# Reading a minibinder interface on a Psychrobacter glutaredoxin

How do you hold on to a surface that is greasy, acidic and polar all at once? That is the chemical problem at this site on a glutaredoxin family protein from Psychrobacter. Methionines lie beside carboxylates and loops with exposed backbone, so a binder has to cover the nonpolar parts while replacing whatever water it takes from the polar ones.

Here is the target: MHNDNNIEVLRARVIAASPNLNTTENSNQWWLLGTSGCHLCDIAEQIITQFQAVQPISYQYVDIADFDETLMMEFATTIPVILTPSKRLDYPFSVMDLQQLLAHN

And here is our starting design, a helical minibinder of 80 residues: SMEKEEIKKRMEKLIREFEELVEKGIEEAESMVEYLKELIENIESIPVEELEKAARKAKRFLTVYEEIYEERKKEKEKNQ

Modelled complex:
């Protein structure tokens, strides 16, 4: 599987780089990786909000500007990115893509 | 204020550098150009602390996008 063996490691790196990230709740939480000034990241939040109307998921916004440069390079040309406990989903995505992401999580 | 004028000059320099990266193919840097221009346009209504934070963030993205450009350039040269 291309790149999916790294999700656990990638999430651990994000946790280490994001001291304000709430990691004390259940492991099903999604992270939306983005940054200020990212127009597509704003659109992604709107899509997730639409999805929340029909599925009780929670997410945290994670600003990649807080990361070290190596980790920033992982995402700087692909944000917005949804990072679940087991999967990565890069924009573009629709509400249907989020449903499939939740079903296979 | 003089602090805001200094930050404005830094942001204008960053805009030119991001625009250069966009021209070189790092299209994602355009978002940073648009963001910094908006901050400059509204500079009097934005606290100095927020402007300073934004300029530092932008500089970090500039460094990252420059590194990405160099990596892509090396990959093209390697594959020729």
């Amino acid at each position: 599987m291309h790149n999916d063996n790294n999700i656990e490691v990638l999430r651990a790196r994000v946790i280490a780089a994001s001291p304000n990230l709430n990691t004390t709740e259940n492991s099903n939480q999604w992270w939306l990786l983005g940054t200020s000034g990212c127009h597509l990241c704003d659109i992604a939040e709107q899509i997730i909000t639409q999805f929340q109307a029909v599925q009780p998921i929670s997410y945290q916004y994670v600003d990649i500007a807080d990361f070290d440069e190596t980790l920033m390079m992982e995402f700087a040309t692909t944000i917005p990115v949804i990072l679940t406990p087991s999967k990565r989903l890069d924009y573009p995505f629709s509400v249907m893509d989020l449903q499939q992401l939740l079903a296979h999580n | 204020s003089m602090e805001k004028e200094e930050i404005k000059k830094r942001m204008e320099k960053l805009i030119r550098e991001f625009e250069e990266l966009v021209e070189k193919g790092i299209e994602e840097a355009e978002s940073m150009v648009e963001y910094l221009k908006e901050l400059i346009e509204n500079i009097e209504s934005i606290p100095v602390e927020e402007l300073e934070k934004a300029a530092r963030k932008a500089k970090r993205f500039l460094t990252v996008y420059e590194e990405i450009y160099e990596e892509r350039k090396k990959e093209k040269e390697k594959n020729q």

Every structure and every effect on binding that follows is inferred by computation, and none has been observed.

The binder's third helix lies across the target's Ile64, Ala65, Glu69, Met72 and Met73. Its second helix reaches the target's loop residues Ser36, Gly37 and Thr77. At each step we make one or more substitutions in the binder and compare the variant with the running best.

## Step 1: S31T and R60D

The binder's Ser31 only grazes the target's Gly37. Its Arg60 hydrogen-bonds to the backbone of the target's Ala65 and Phe67 and rests against Met72.

Predicted affinity decreases sharply, and we keep the starting design. No reliable complex emerges to inspect. Aspartate is short, negative and unable to donate hydrogen bonds to backbone carbonyls, which makes it the likelier culprit, though Thr31 may contribute.

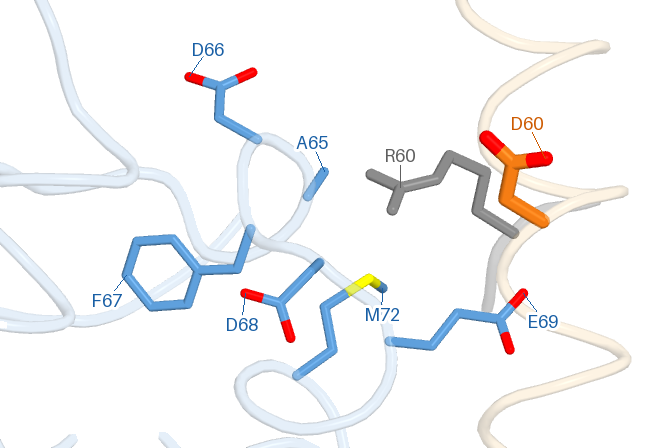
R60D, with the variant laid onto the earlier pose near the target's Ala65, Phe67 and Met72, showing the old side chain in gray, the new one in orange and target residues in blue. The close-ups each come from a single predicted structure, whose polar contacts are dashed; a bond that most other predictions lack is treated as absent in the text.

## Step 2: R60K and F61Y

Arg60 is replaced again, now with its neighbor Phe61, which nestles among the target's Thr35, Ile64, Ala65 and Met72.

The pair is computed to be unfavorable and is dropped. Lys60 preserves the arginine's contacts, and the binder's Thr63 now meets the target's Glu69. Tyr61 gains a hydrogen bond to Thr35 but loses touch with Ala65. Perhaps a hydroxyl fits poorly in this largely nonpolar pocket, although the substitutions are not separated.

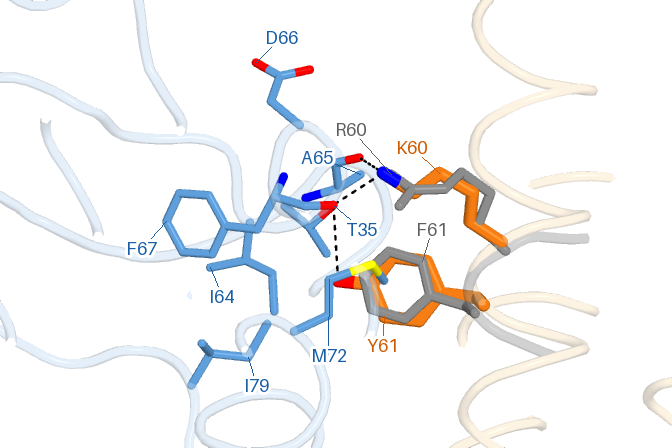
F61Y and R60K beside the target's Thr35, Ile64, Ala65, Phe67 and Met72.

## Step 3: R60M, F61K and E67R

Along with the backbone-binding Arg60 and the pocket-filling Phe61, we change the binder's Glu67, which leans on the target's Met73.

This combination is predicted to be severely damaging, and its placement on the target is uncertain. Methionine cannot replace the arginine's hydrogen bonds, and lysine would bring a charge into the phenylalanine's pocket. Either might be enough to explain the result.

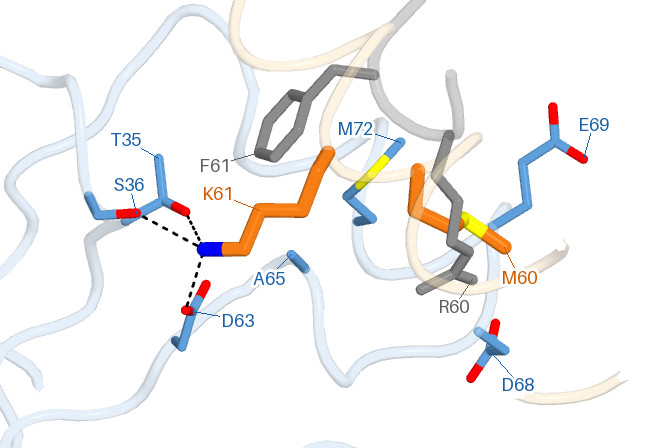
R60M and F61K near the target's Thr35, Asp63, Ala65 and Met72.

## Step 4: Y35H and F61Q

Now consider two of the binder's aromatic rings. Tyr35 covers the target's Ser36 and Gly37, while Phe61 sits against Ile64 and Met72.

The modelled interface deteriorates badly, leaving no dependable pose. A flexible, polar glutamine is probably a poor stand-in for a ring in a nonpolar pocket, but we cannot subtract the effect of His35.

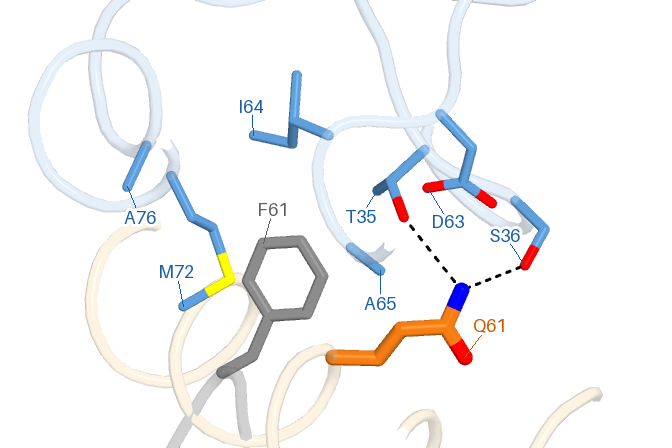
F61Q among the target's Thr35, Ile64, Ala65 and Met72.

## Step 5: E28S, Y35A and K57M

The binder's Glu28 touches the target's Thr77, and Tyr35 lies over Ser36 and Gly37. Lys57 forms a salt bridge with the target's Asp63, hydrogen-bonds to Ser36 and contacts Ala65.

Predicted affinity decreases steeply, so the starting design still stands. Without a trustworthy structure, we can only reason from chemistry: two side chains shrink, and the third loses the charge that pairs with Asp63.

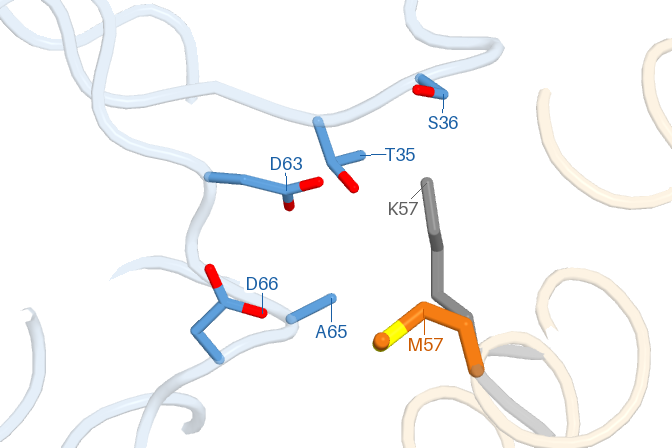
K57M, with the variant laid onto the earlier pose, near the target's Ser36, Asp63 and Ala65.

## Step 6: K9E, E67A and R72M

The binder's Lys9, in the first helix, has no lasting contact with the target. Glu67 rests on the target's Met73, and Arg72 just brushes Thr77.

The set is predicted to be tolerated, with no gain that would carry it forward. Ala67 still reaches Met73, while Glu9 and Met72 of the binder make no steady contact. Apparently the carboxylate at position 67 contributes little.

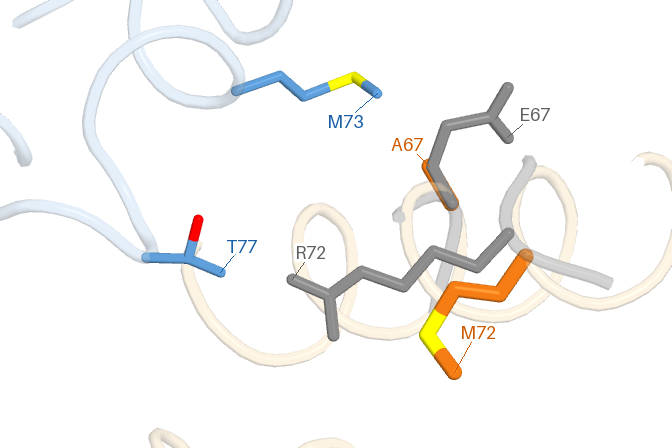
E67A and R72M with the target's Met73 and Thr77.

## Step 7: E28Q

Here a single acid becomes its amide. The binder's Glu28 lies against the target's Thr77 without hydrogen-bonding to it.

Predicted affinity increases, and this becomes the running best. Gln28 keeps the contact and adds a hydrogen bond to the backbone of Thr77. An amide can donate where a carboxylate only accepts, which probably explains the gain. Shedding a negative charge near an acidic target may help too.

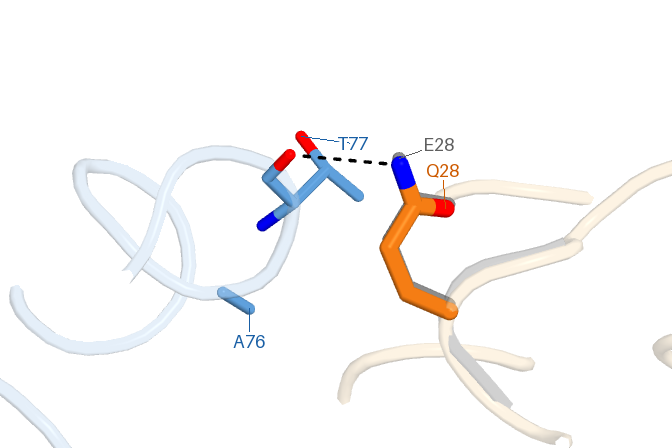
E28Q next to the target's Ala76 and Thr77.

## Step 8: M32H and K57W

The binder's Met32 skims the target's Thr35 and Ser36. Lys57 pairs with Asp63 and touches Ala65.

These substitutions are predicted to be damaging and are set aside. His32 makes no steady contact. Trp57 spreads over Asp63, Ala65 and Asp66, but the salt bridge is gone. Covering carboxylates with a neutral ring is plausibly a poor trade for pairing with them.

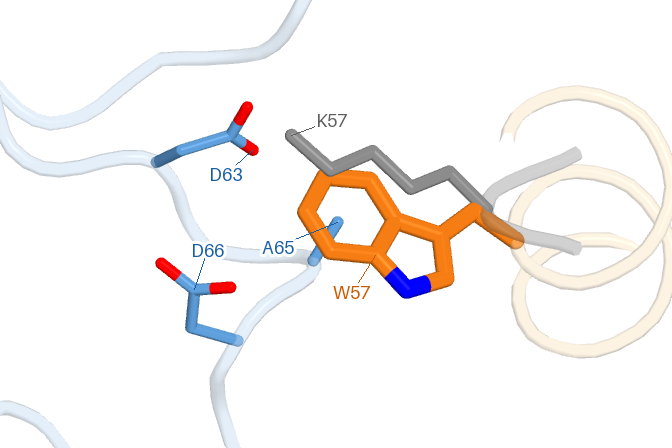
K57W against the target's Asp63, Ala65 and Asp66.

## Step 9: R60Y and V64L

Arg60 holds the backbone of the target's Ala65 and Phe67. One helical turn along, the binder's Val64 fits among Glu69, Met72 and Met73.

The variant is computed to be highly unfavorable, and no convincing complex forms. Tyrosine lacks the arginine's charge and flexibility, and leucine may crowd the space that valine fills. We cannot divide the blame.

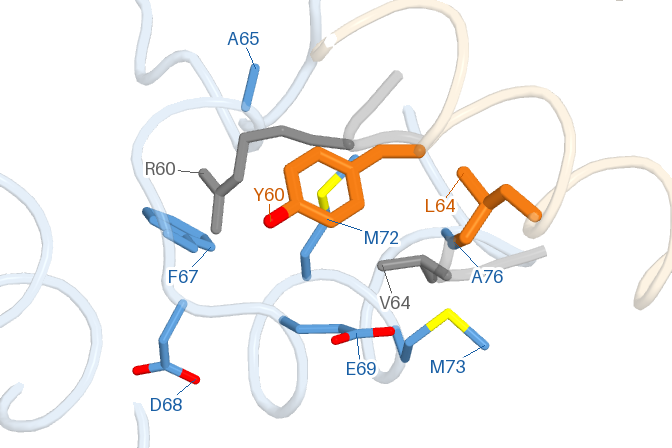
R60Y and V64L near the target's Ala65, Phe67, Glu69, Met72 and Met73.

## Step 10: K73R

The binder's Lys73 sits in the third helix with no persistent partner on the target.

Predicted affinity is essentially unchanged, and we retain lysine. Arg73 finds no partner either, as you might expect from exchanging positive charges outside the interface.

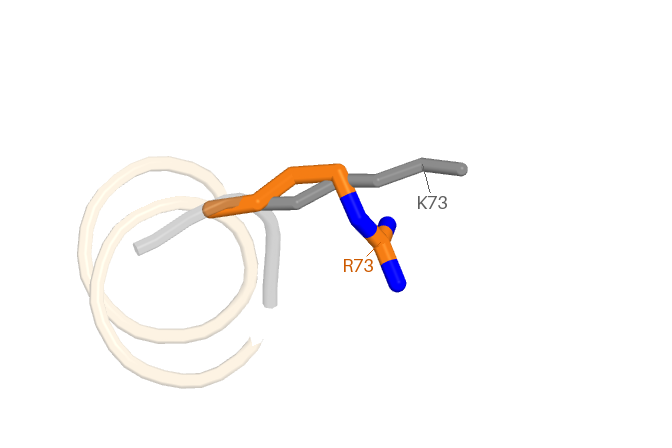
K73R, with no target residue close enough to be drawn.

## Step 11: Y35N

This time the binder's Tyr35, over the target's Ser36 and Gly37, changes alone.

The substitution is predicted to be tolerated, though tyrosine stays in the running best. Asn35 touches only Gly37, so the ring appears dispensable. That shifts suspicion in step 4 further toward the loss of Phe61.

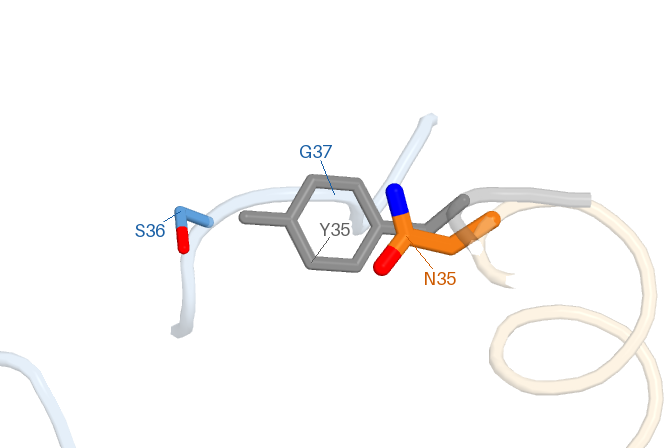
Y35N beside the target's Ser36 and Gly37.

## Step 12: S31D and E67K

The binder's Ser31 makes glancing contact with the target's Gly37, and Glu67 lies against Met73.

The modelled interface improves, and both substitutions go forward. Asp31 reaches the target's Cys38 and His39 and hydrogen-bonds to the His39 backbone. Lys67 keeps Met73 and forms a salt bridge with Glu69.

Both make chemical sense. Backbone NH groups at the start of a helix, where His39 sits, welcome a carboxylate, and lysine turns a possible repulsion from Glu69 into attraction. Neither can claim the credit alone.

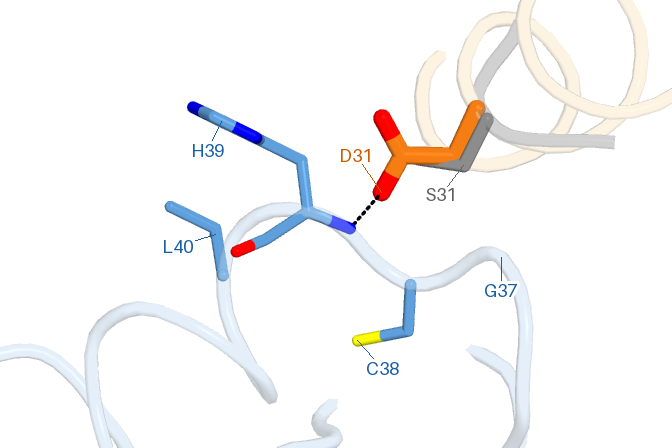
S31D at the target's Gly37, Cys38, His39 and Leu40.

## Step 13: Y35R, R60E and F61L

We return to Tyr35 over the target's Ser36 and Gly37, Arg60 on the backbone of Ala65 and Phe67, and Phe61 in the pocket by Ile64.

Predicted affinity decreases greatly, and the variant is discarded. The binder adopts a different pose: Glu60 meets Cys38, His39 and Leu40, bonding to the His39 backbone, while Leu61 lies on Ala76 and Thr77. Arg35 has no steady partner. The charge reversal and the lost ring probably undermine the original arrangement, and the new contacts do not compensate.

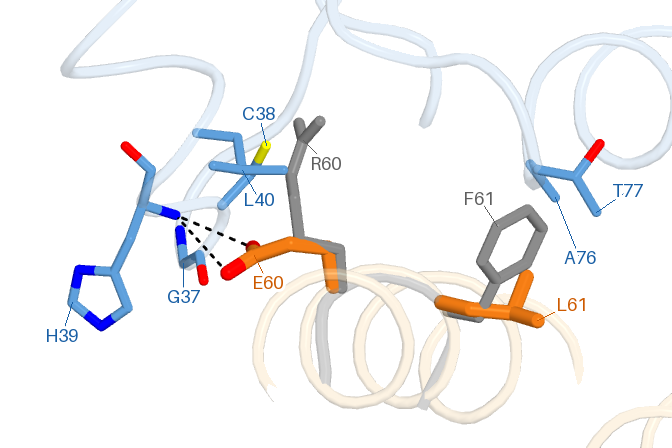
R60E and F61L, with the old binder laid onto the variant's pose, near the target's Cys38, His39, Leu40, Ala76 and Thr77.

## Step 14: K57H, V64Y and E71Q

The binder's Lys57 engages the target's Ser36, Asp63 and Ala65. Val64 sits among Glu69, Met72 and Met73, and Glu71 touches Met73.

Together these are predicted to be very damaging. His57 keeps Ala65 and hydrogen-bonds to Asp66, but the salt bridge disappears. Tyr64 contacts Met73, Ala76 and Thr77, and Gln71 loses its contact. Elsewhere, Gln28 leaves Thr77, and the binder's Tyr65 loses its hydrogen bond to the Ala76 backbone. Such scattered losses suggest that the bulky Tyr64 may push the binder out of place.

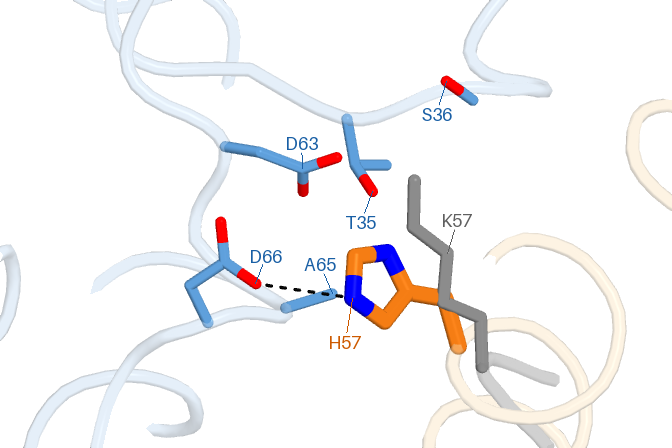
K57H near the target's Ser36, Asp63, Ala65 and Asp66.

## Step 15: I43R and K53E

Neither Ile43, in the binder's second helix, nor Lys53, in its third, touches the target consistently.

The pair is predicted to be advantageous and joins the running best. Arg43 and Glu53 make no steady target contact either, so the contacts do not explain this gain.

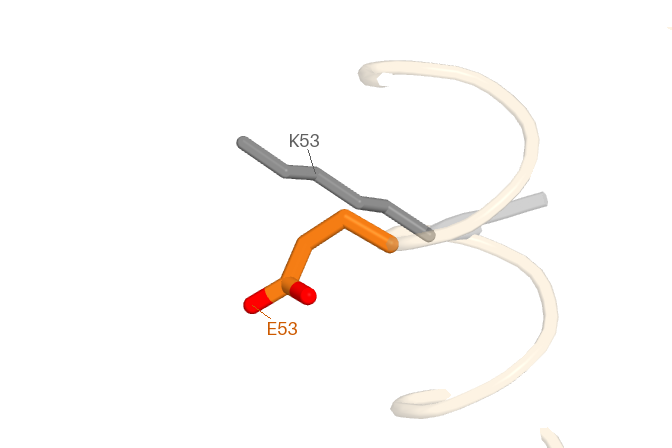
K53E, with no target residue near enough to be drawn.

## Step 16: D31P, V64I and K67Y

The binder's Asp31 holds the target's Cys38 and His39. Val64 contacts Glu69, Met72 and Met73, and Lys67 pairs with Glu69 while resting on Met73.

The modelled interface deteriorates substantially, and we keep none of these. Pro31 hardly reaches Gly37 and His39, Ile64 of the binder keeps only the methionines, and Tyr67 keeps only Met73. Gln28 also loses its hydrogen bond. Lys57 gains a salt bridge with Asp66, but that seems too little to offset the lost polar contacts and a proline that may distort the helix.

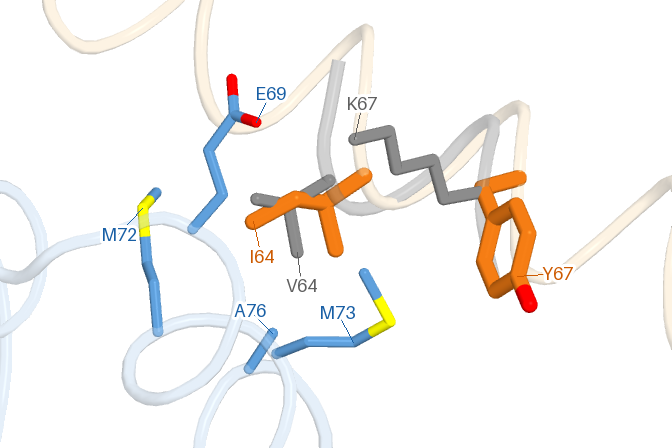
V64I and K67Y with the target's Glu69, Met72 and Met73.

## Step 17: R56Y, R60K and L62V

The binder's Arg56 and Leu62 have no stable target contacts. Between them, Arg60 bonds to the backbone of Ala65 and Phe67 and touches Met72.

This trio is computed to be favorable and becomes the running best. Lys60 reproduces the arginine's contacts, Tyr56 and Val62 make no steady ones, and Lys57 adds a salt bridge with Asp66. That bridge may help, though the source of the gain is unresolved. Lysine is evidently acceptable at position 60, which points further toward Tyr61 as the problem in step 2.

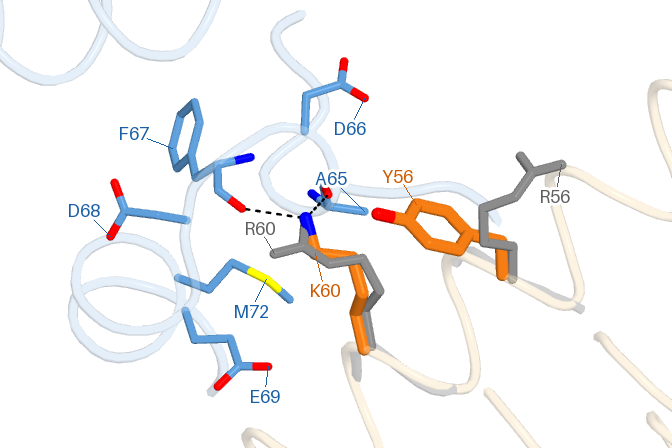
R60K and R56Y near the target's Ala65, Asp66, Phe67 and Met72.

## Step 18: Y65F

The binder's Tyr65 lies against the target's Ala76 and Thr77 and hydrogen-bonds to the Ala76 backbone.

The change is computed to be neutral, so tyrosine remains. Phe65 loses the hydrogen bond but keeps the contacts with both residues, suggesting that the hydroxyl adds little to what the ring provides.

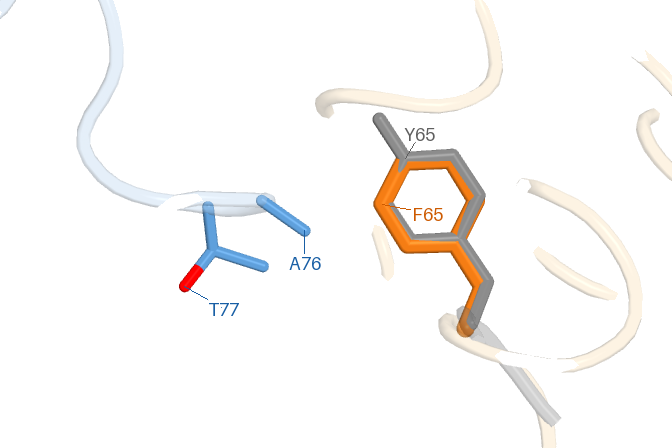
Y65F against the target's Ala76 and Thr77.

## What this target wants

The overall best comes from step 17 and carries E28Q, S31D, I43R, K53E, R56Y, R60K, L62V and E67K. Its interface is modelled with confidence, and its predicted affinity is far above that of the starting design.

Here is its sequence: SMEKEEIKKRMEKLIREFEELVEKGIEQAEDMVEYLKELIENRESIPVEELEEAAYKAKKFVTVYEKIYEERKKEKEKNQ

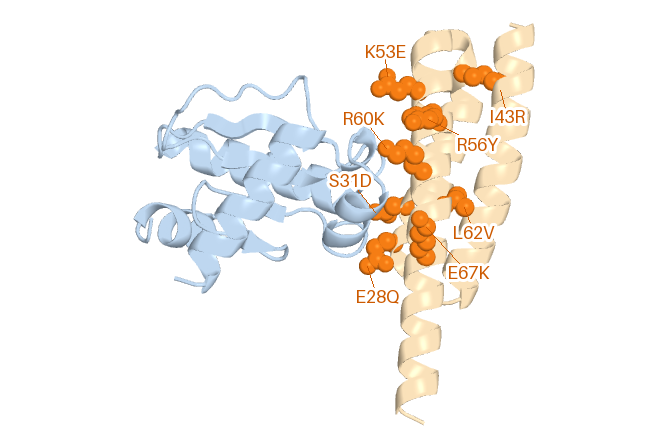
The whole final complex, with the target in pale blue, the binder in pale orange and side chains that differ from the start as orange spheres.

The predictions favor a nonpolar center on the binder's third helix: phenylalanine at position 61 in the pocket by the target's Ile64, a compact valine at 64 against Met72 and Met73, and an aromatic ring at 65 over Ala76 and Thr77. The binder's Ile68, never varied, extends this patch.

Around that center, they favor long, positive side chains: lysine at 57 for Asp63 and Asp66, lysine or arginine at 60 for the backbone of Ala65 and Phe67, and lysine at 67 for Glu69, although alanine there appears tolerable. On the second helix they favor partners for the target's backbone, with glutamine at 28 for Thr77 and aspartate at 31 for His39. Position 35 can do without its ring.

The predictions argue against removing the positive charge at 57 or 60, replacing Phe61, enlarging Val64 or putting proline at 31. Those warnings all come from combined substitutions, so they are firmer as a pattern than as a verdict on any one residue.